The target is a MIP18 family-like domain-containing protein.

Target sequence: MEQMQQVNPLLEYLKEVYDPELGVNIVDLGLVYEVQEEPERVSVRMTLTTPGCPLHDTILGAVKWVLQEHTDHKDVDVQLVWEPQWSPDMMSKEAKEMLGYF

Starting nanobody, numbered sequentially rather than by an antibody scheme: DVQLQASGGGSVQAGGSLRLSCVASQNISGFNIFGWYRQVPGSQRERVALIMADFPTYAGSVEGRFTISRDNAKNSIYLQMNNLKPEDSAVYYCRASDSDSYWGQGTQVTVSS

Modelled complex:
Amino acid sequence: MEQMQQVNPLLEYLKEVYDPELGVNIVDLGLVYEVQEEPERVSVRMTLTTPGCPLHDTILGAVKWVLQEHTDHKDVDVQLVWEPQWSPDMMSKEAKEMLGYF
Amino acid sequence: DVQLQASGGGSVQAGGSLRLSCVASQNISGFNIFGWYRQVPGSQRERVALIMADFPTYAGSVEGRFTISRDNAKNSIYLQMNNLKPEDSAVYYCRASDSDSYWGQGTQVTVSS
């Protein structure tokens, strides 16, 4: 899908951010729905595996850190969304294997 | 508001070890994101280690050699650096975050071949 390619470098940077309970990066977990660099800021639309995760602010904070570092400290807007609802099918093949989904 | 004091730098021969310390002026038990960065003059500052809650990650160039840790009782974050190489020579900075980011002043690490 051609439009997904315009944000691919930012997705690679986001692989540096892990879910600290699962030990898997948020991109391989399928948590990042959209990431886009704009002239004045970077926008992220993402979700979490559970709505009540006590570490959600930690994950969102790390997303901000990582993107600021790779985008010359642009302002980062991280939007937490619940649609579409995350499911294990959104994980990469590698993440499914790591977490025991065969 | 939060003051970070980095220390533990110095000169060491290649293959040696150093332990950097970063002491906060306030209780850091409420912070969940800590990092160590380094900068060589004329280059951009790079992150070498990040700890999210209790989950550490590392830049590929230091993985297996560096260990980030925290001790909430001492309000401190550490970087244990083993098997040091000349390319590890830099000024090292610690960083902590809650809603705002706080930076320490740097500590110089110099590794001679």

All structures and changes in binding described here are computed, not measured.

## F34A/R95S

Binder F34 in CDR1 only grazes target W65, while R95 in CDR3 rests against that tryptophan and forms a salt bridge with target E69. What happens when F34A/R95S shortens both?

Prediction: Affinity is expected to fall sharply, and no reliable bound structure emerges. Serine cannot keep the salt bridge, and alanine may leave a cavity in the nanobody; either could be responsible.

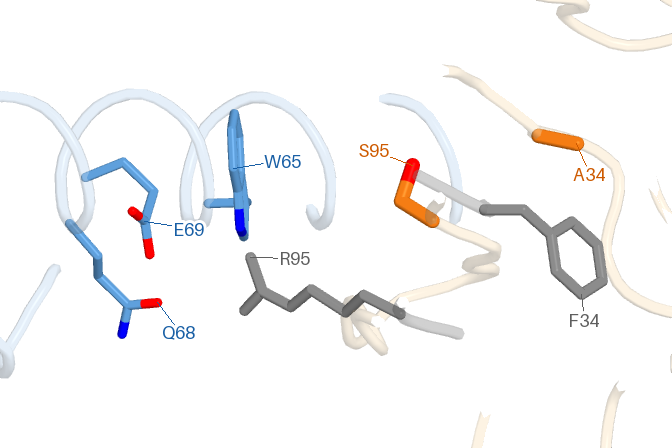
F34A/R95S near target W65, Q68 and E69, with old side chains gray, new ones orange and target residues blue. Here and below, any dashes link polar atoms that lie close in one sampled model; only those that persist from model to model count as bonds in the text.

## I33H

Binder I33 in CDR1 lies against T58, G61 and W65 on a target helix. How does I33H fare there?

Prediction: This mutant is expected to be a much weaker binder, and its placement is uncertain. A polar ring probably fits this largely nonpolar patch less well than isoleucine.

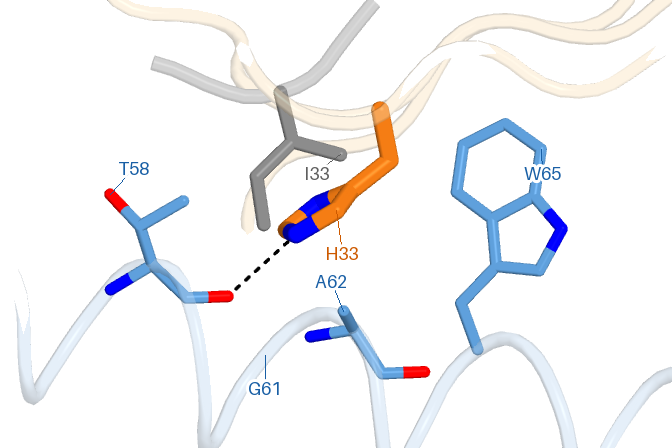
I33H beside target T58, G61, A62 and W65.

## I33V

What if I33V instead trims one carbon from the side chain touching target T58, G61 and W65?

Prediction: The calculation strongly disfavors it and yields no dependable contacts. Since valine is also nonpolar and branched, the site seems to need isoleucine's reach as well as its chemistry.

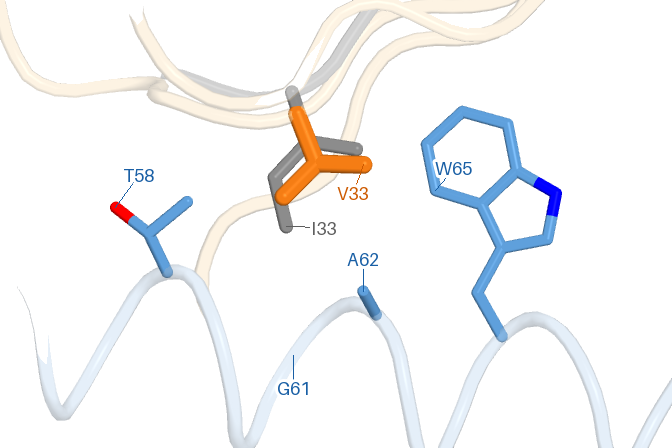
I33V beside target T58, G61, A62 and W65.

## L50Q/F55Q

In CDR2, binder L50 touches target W65, and F55 covers the target loop residues Y18, P20 and G23. What does L50Q/F55Q do?

Prediction: The pair is expected to reduce affinity greatly, leaving the binding mode unresolved. Burying polar amides against rings may be costly without hydrogen-bond partners, though the two mutations cannot be judged separately.

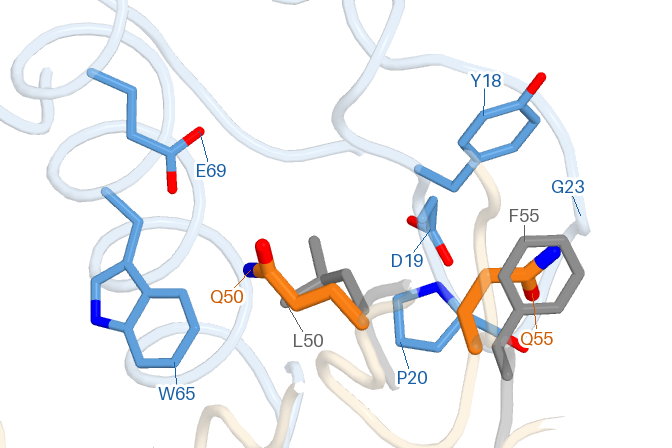
L50Q/F55Q laid onto the template's pose, with target Y18, D19, P20, G23, W65 and E69.

## N32Q/F55Q

Binder N32 in CDR1 touches target T58. What follows when N32Q/F55Q lengthens it and also replaces the ring over target Y18, P20 and G23?

Prediction: Computed affinity falls steeply, with no trustworthy model of the complex. Both F55Q mutants fare poorly, which suggests the ring matters, but each carries a second mutation.

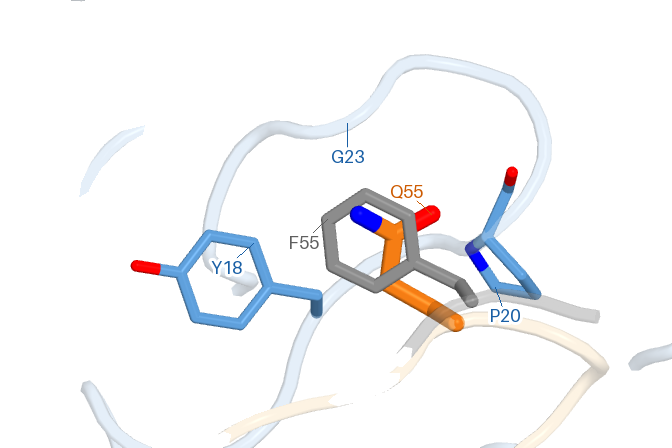
F55Q laid onto the template's pose, with target Y18, P20 and G23.

## F34E/F55E

F34E/F55E puts negative charges where binder F34 skims target W65 and binder F55 meets the target's Y18 loop. How does binding respond?

Prediction: A far weaker binder is expected, and it cannot be placed reliably. Glutamate at position 55 might be repelled by target D19 and E21, while a charge at position 34 might disturb the nanobody's fold.

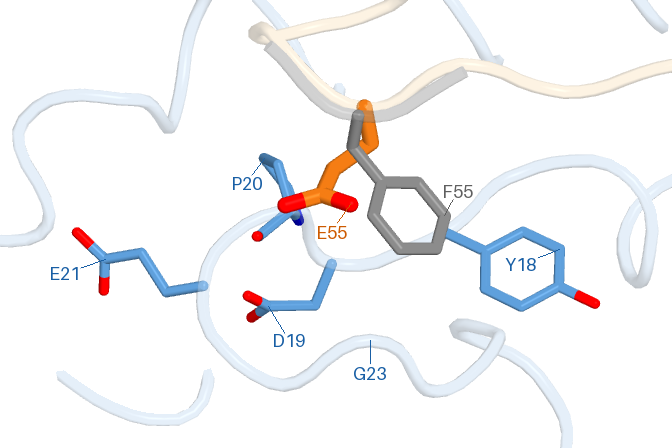
F55E laid onto the template's pose, with target Y18, D19, P20, E21 and G23.

## S97Y

The small binder residue S97 in CDR3 sits against target W65. What comes of giving it an aromatic ring with S97Y?

Prediction: Modelled affinity decreases, and the tyrosine's contacts are uncertain. Aromatic rings can stack, but there may be little room around a tryptophan that several binder side chains already surround.

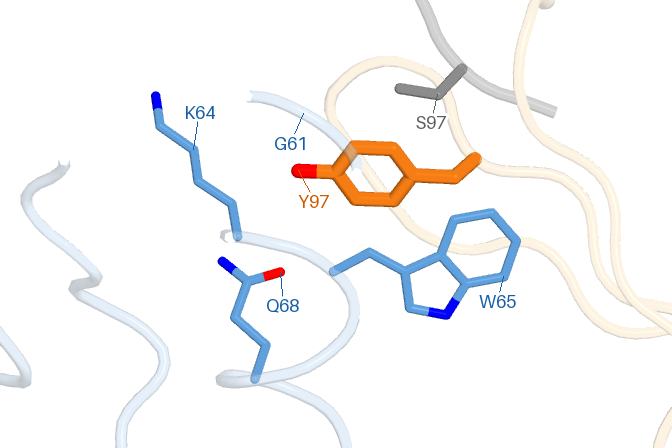
S97Y near target G61, K64, W65 and Q68.

## F34E/S97K

Binder S97 contacts target W65, which F34 only brushes. What is the effect of charging both with F34E/S97K?

Prediction: The calculation heavily disfavors this mutant and finds no convincing arrangement. Lysine may be repelled by target K64, or the loss of binder F34 may dominate, since every mutant lacking it has fared poorly.

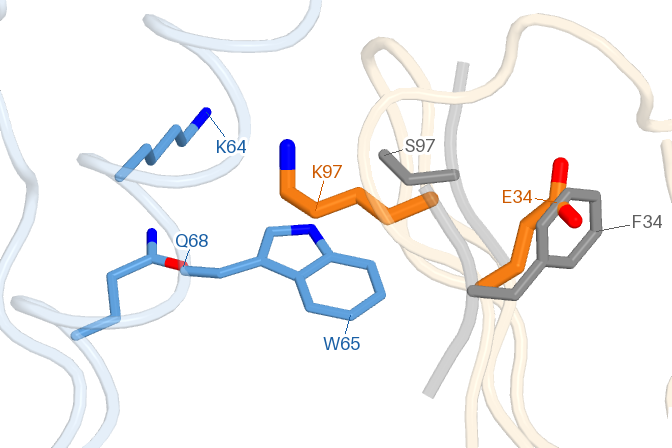
F34E/S97K laid onto the template's pose, with target K64, W65 and Q68.

## N32P/S97R

N32P/S97R changes the binder residues touching target T58 and W65, respectively. Which way does affinity move?

Prediction: Computed affinity decreases greatly, and the interface is left undefined. Proline restricts the backbone and could distort CDR1, while arginine brings bulk and positive charge near target K64. Either is a plausible cause.

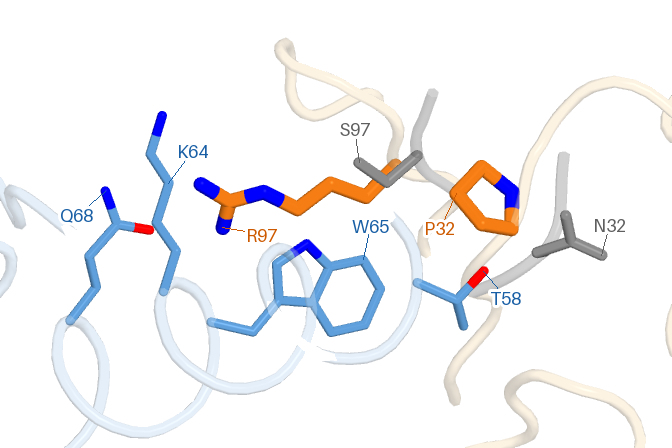
N32P/S97R laid onto the template's pose, with target T58, K64, W65 and Q68.

## A53I

Binder A53 in CDR2 touches target L55. How does the larger nonpolar side chain of A53I compare?

Prediction: The mutation is expected to reduce affinity, and gives no clear bound structure. The space beside the target loops may be too tight for a branched residue. The starting nanobody remains the template.

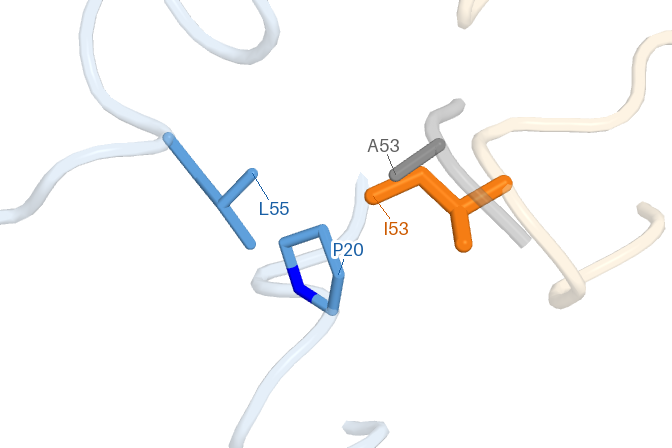
A53I near target P20 and L55.

## L50F/S97N

Binder L50 and S97 both lean on target W65. What happens when L50F/S97N enlarges them?

Prediction: Computed affinity rises, and this mutant becomes the template. F50 keeps target W65 and also reaches E16 and V66, while N97 still touches W65. Elsewhere, binder A53 gains target P20, binder T57 trades target Y18 for E16, and binder I33 loses target T58. The broader packing of F50 is a likely contributor, although neither mutation is tested alone.

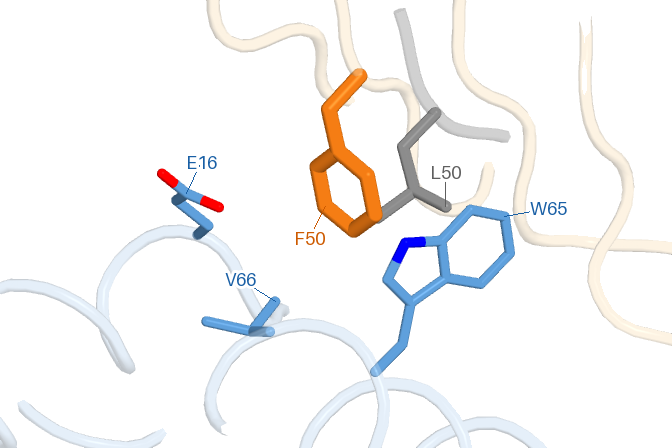
L50F with target E16, W65 and V66.

## I33Y/F50L

Binder I33 now touches target G61, A62 and W65, and F50 meets target E16, W65 and V66. What does I33Y/F50L do by enlarging the first and reverting the second?

Prediction: This is expected to be a much weaker binder, with no reliable placement. The reversion may give up useful packing, and tyrosine probably crowds the target helix, consistent with a narrow tolerance at position 33.

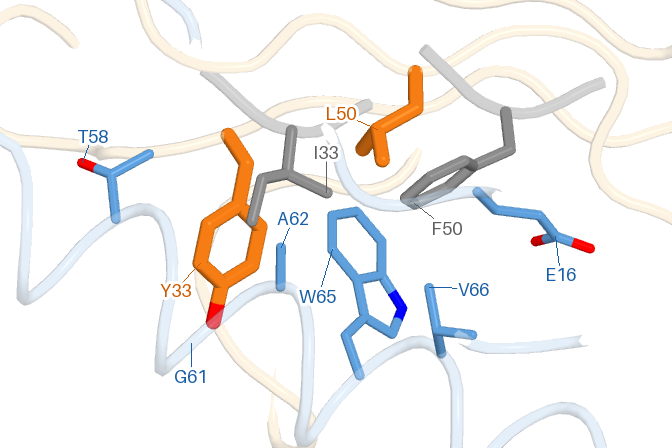
I33Y/F50L with target E16, T58, G61, A62, W65 and V66.

## G35D/A53L

Binder G35 in CDR1 has no consistent contact with the target, while A53 touches target P20. How does G35D/A53L fare?

Prediction: Modelled affinity falls sharply, and the new contacts cannot be established. Leucine may crowd the site, as suspected for A53I, and aspartate could strain the fold where glycine needed no side-chain room.

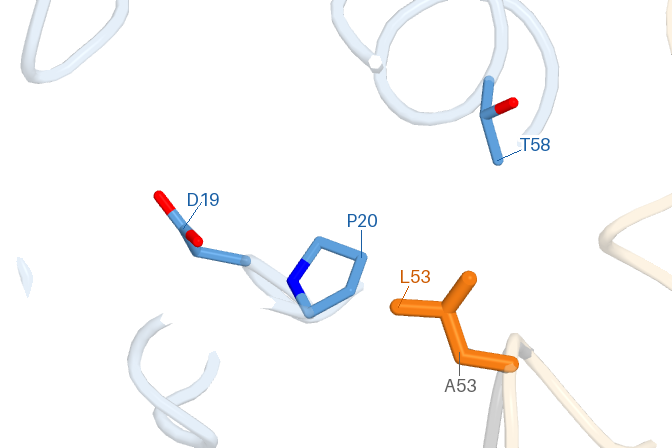
A53L laid onto the template's pose, with target D19, P20 and T58.

## M52L/N97L

Binder M52 in CDR2 nestles between target loop residues V17, Y18 and P20 and helix residues T58, I59 and A62. Binder N97 touches target W65. What results from M52L/N97L?

Prediction: The pair is strongly disfavored by the calculation, which settles on no clear complex. Leucine branches early and may not fit where slender methionine does, though losing the polar group at position 97 could also matter.

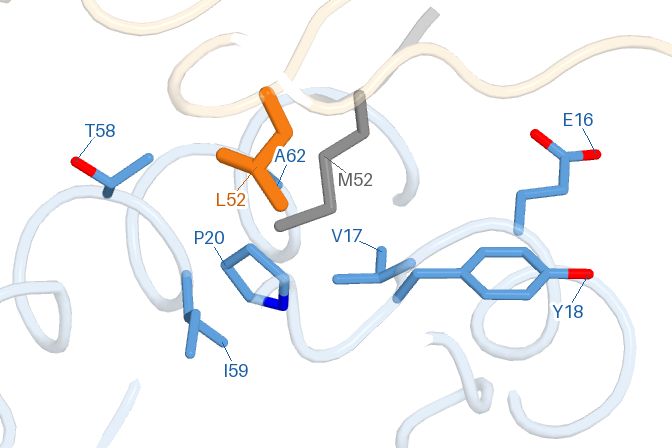
M52L among target E16, V17, Y18, P20, T58, I59 and A62.

## A96V

Binder A96 in CDR3 makes only glancing contact with target W65. What does A96V change?

Prediction: Computed affinity stays about the same, so the template keeps alanine. Valine also scarcely reaches W65, suggesting that its extra carbons add little to the interface.

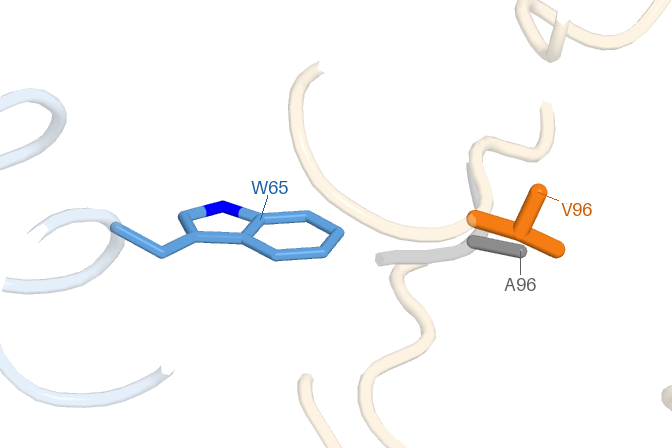
A96V near target W65.

## F50M

F50M swaps the binder ring that touches target E16, W65 and V66 for a flexible nonpolar chain. How does that compare?

Prediction: The mutation is expected to enhance affinity and is carried forward. M50 lies against target A62 and W65. Binder Y37, R47 and T57 gain packing with target W65, E69 and Y18, respectively. Meanwhile, binder N32 loses a hydrogen bond to target T58, and binder A53 and T57 part from target P20 and E16. Methionine may adapt to the helix surface and let its neighbors settle more comfortably.

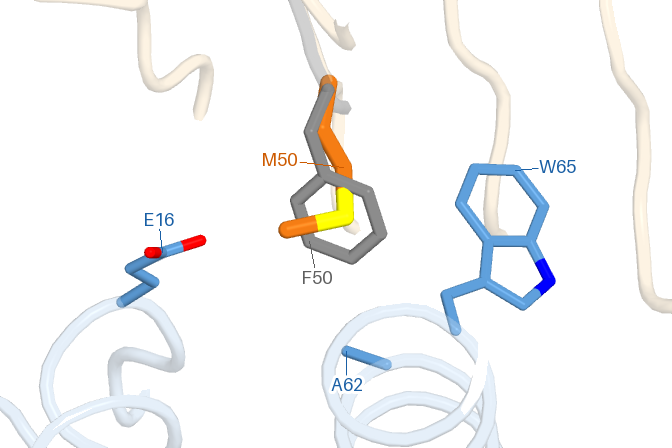
F50M with target E16, A62 and W65, the F50 binder laid onto the mutant's pose.

## N32S/M52Q

Binder N32 touches target T58, and M52 now contacts target P20, T58, I59 and A62. What happens when N32S/M52Q shrinks the first and makes the second polar?

Prediction: Computed affinity increases, and both mutations are kept. S32 touches target D57 and T58, and its backbone hydrogen-bonds to T58. Q52 fits against target Y18, T58 and A62 and hydrogen-bonds to the backbones of Y18 and T58. The backbone of binder A53 also gains a hydrogen bond to T58. Glutamine seems to keep methionine's slender shape while bridging loop and helix, but its share of the gain cannot be separated from serine's.

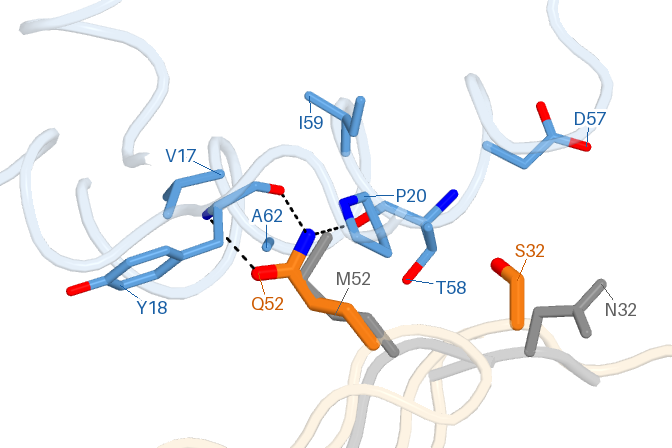
N32S/M52Q with target V17, Y18, P20, D57, T58, I59 and A62.

## What the target asks of a binder

The best design overall carries N32S/L50M/M52Q/S97N and is expected to be a much stronger binder than the starting nanobody, with a confidently modelled interface.

Final sequence: DVQLQASGGGSVQAGGSLRLSCVASQNISGFSIFGWYRQVPGSQRERVAMIQADFPTYAGSVEGRFTISRDNAKNSIYLQMNNLKPEDSAVYYCRANDSDSYWGQGTQVTVSS

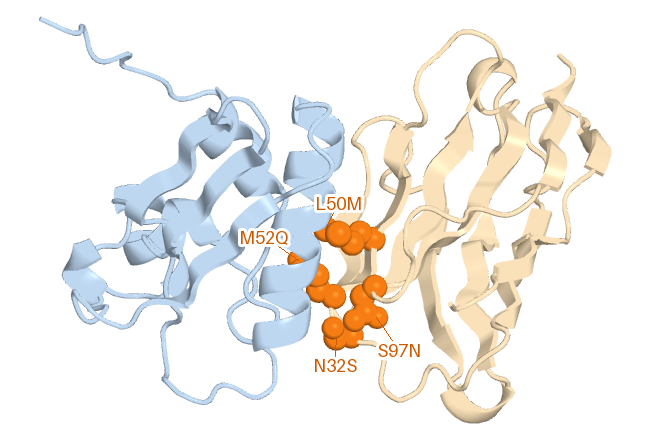
The whole final complex, with the target pale blue, the binder pale orange and side chains that differ from the start shown as orange spheres.

The predictions favor a binder that surrounds target W65 with well-fitted side chains. On the binder, that means isoleucine at position 33 and a nonpolar residue at 50, where methionine is preferred to phenylalanine. Binder Y37 and R95 also touch W65 and hydrogen-bond to target E69 and Q68, respectively, while binder R47 forms salt bridges with target E16 and E69. The framework residues Y37 and R47 are never varied, so their value is inferred from contacts alone.

Toward the target's Y18 loop, the favored design keeps an aromatic F55 and a small A53. It pairs serine at 32 with glutamine at 52, whose amide finds hydrogen-bond partners in the target backbone.

The predictions argue against replacing binder I33, even with valine, and against bulky residues at 53 or 97, although asparagine at 97 is accommodated. With less certainty, because the evidence comes from paired mutations, they also discourage losing F34 or R95, placing polar or acidic residues at 55, and adding positive charge at 97.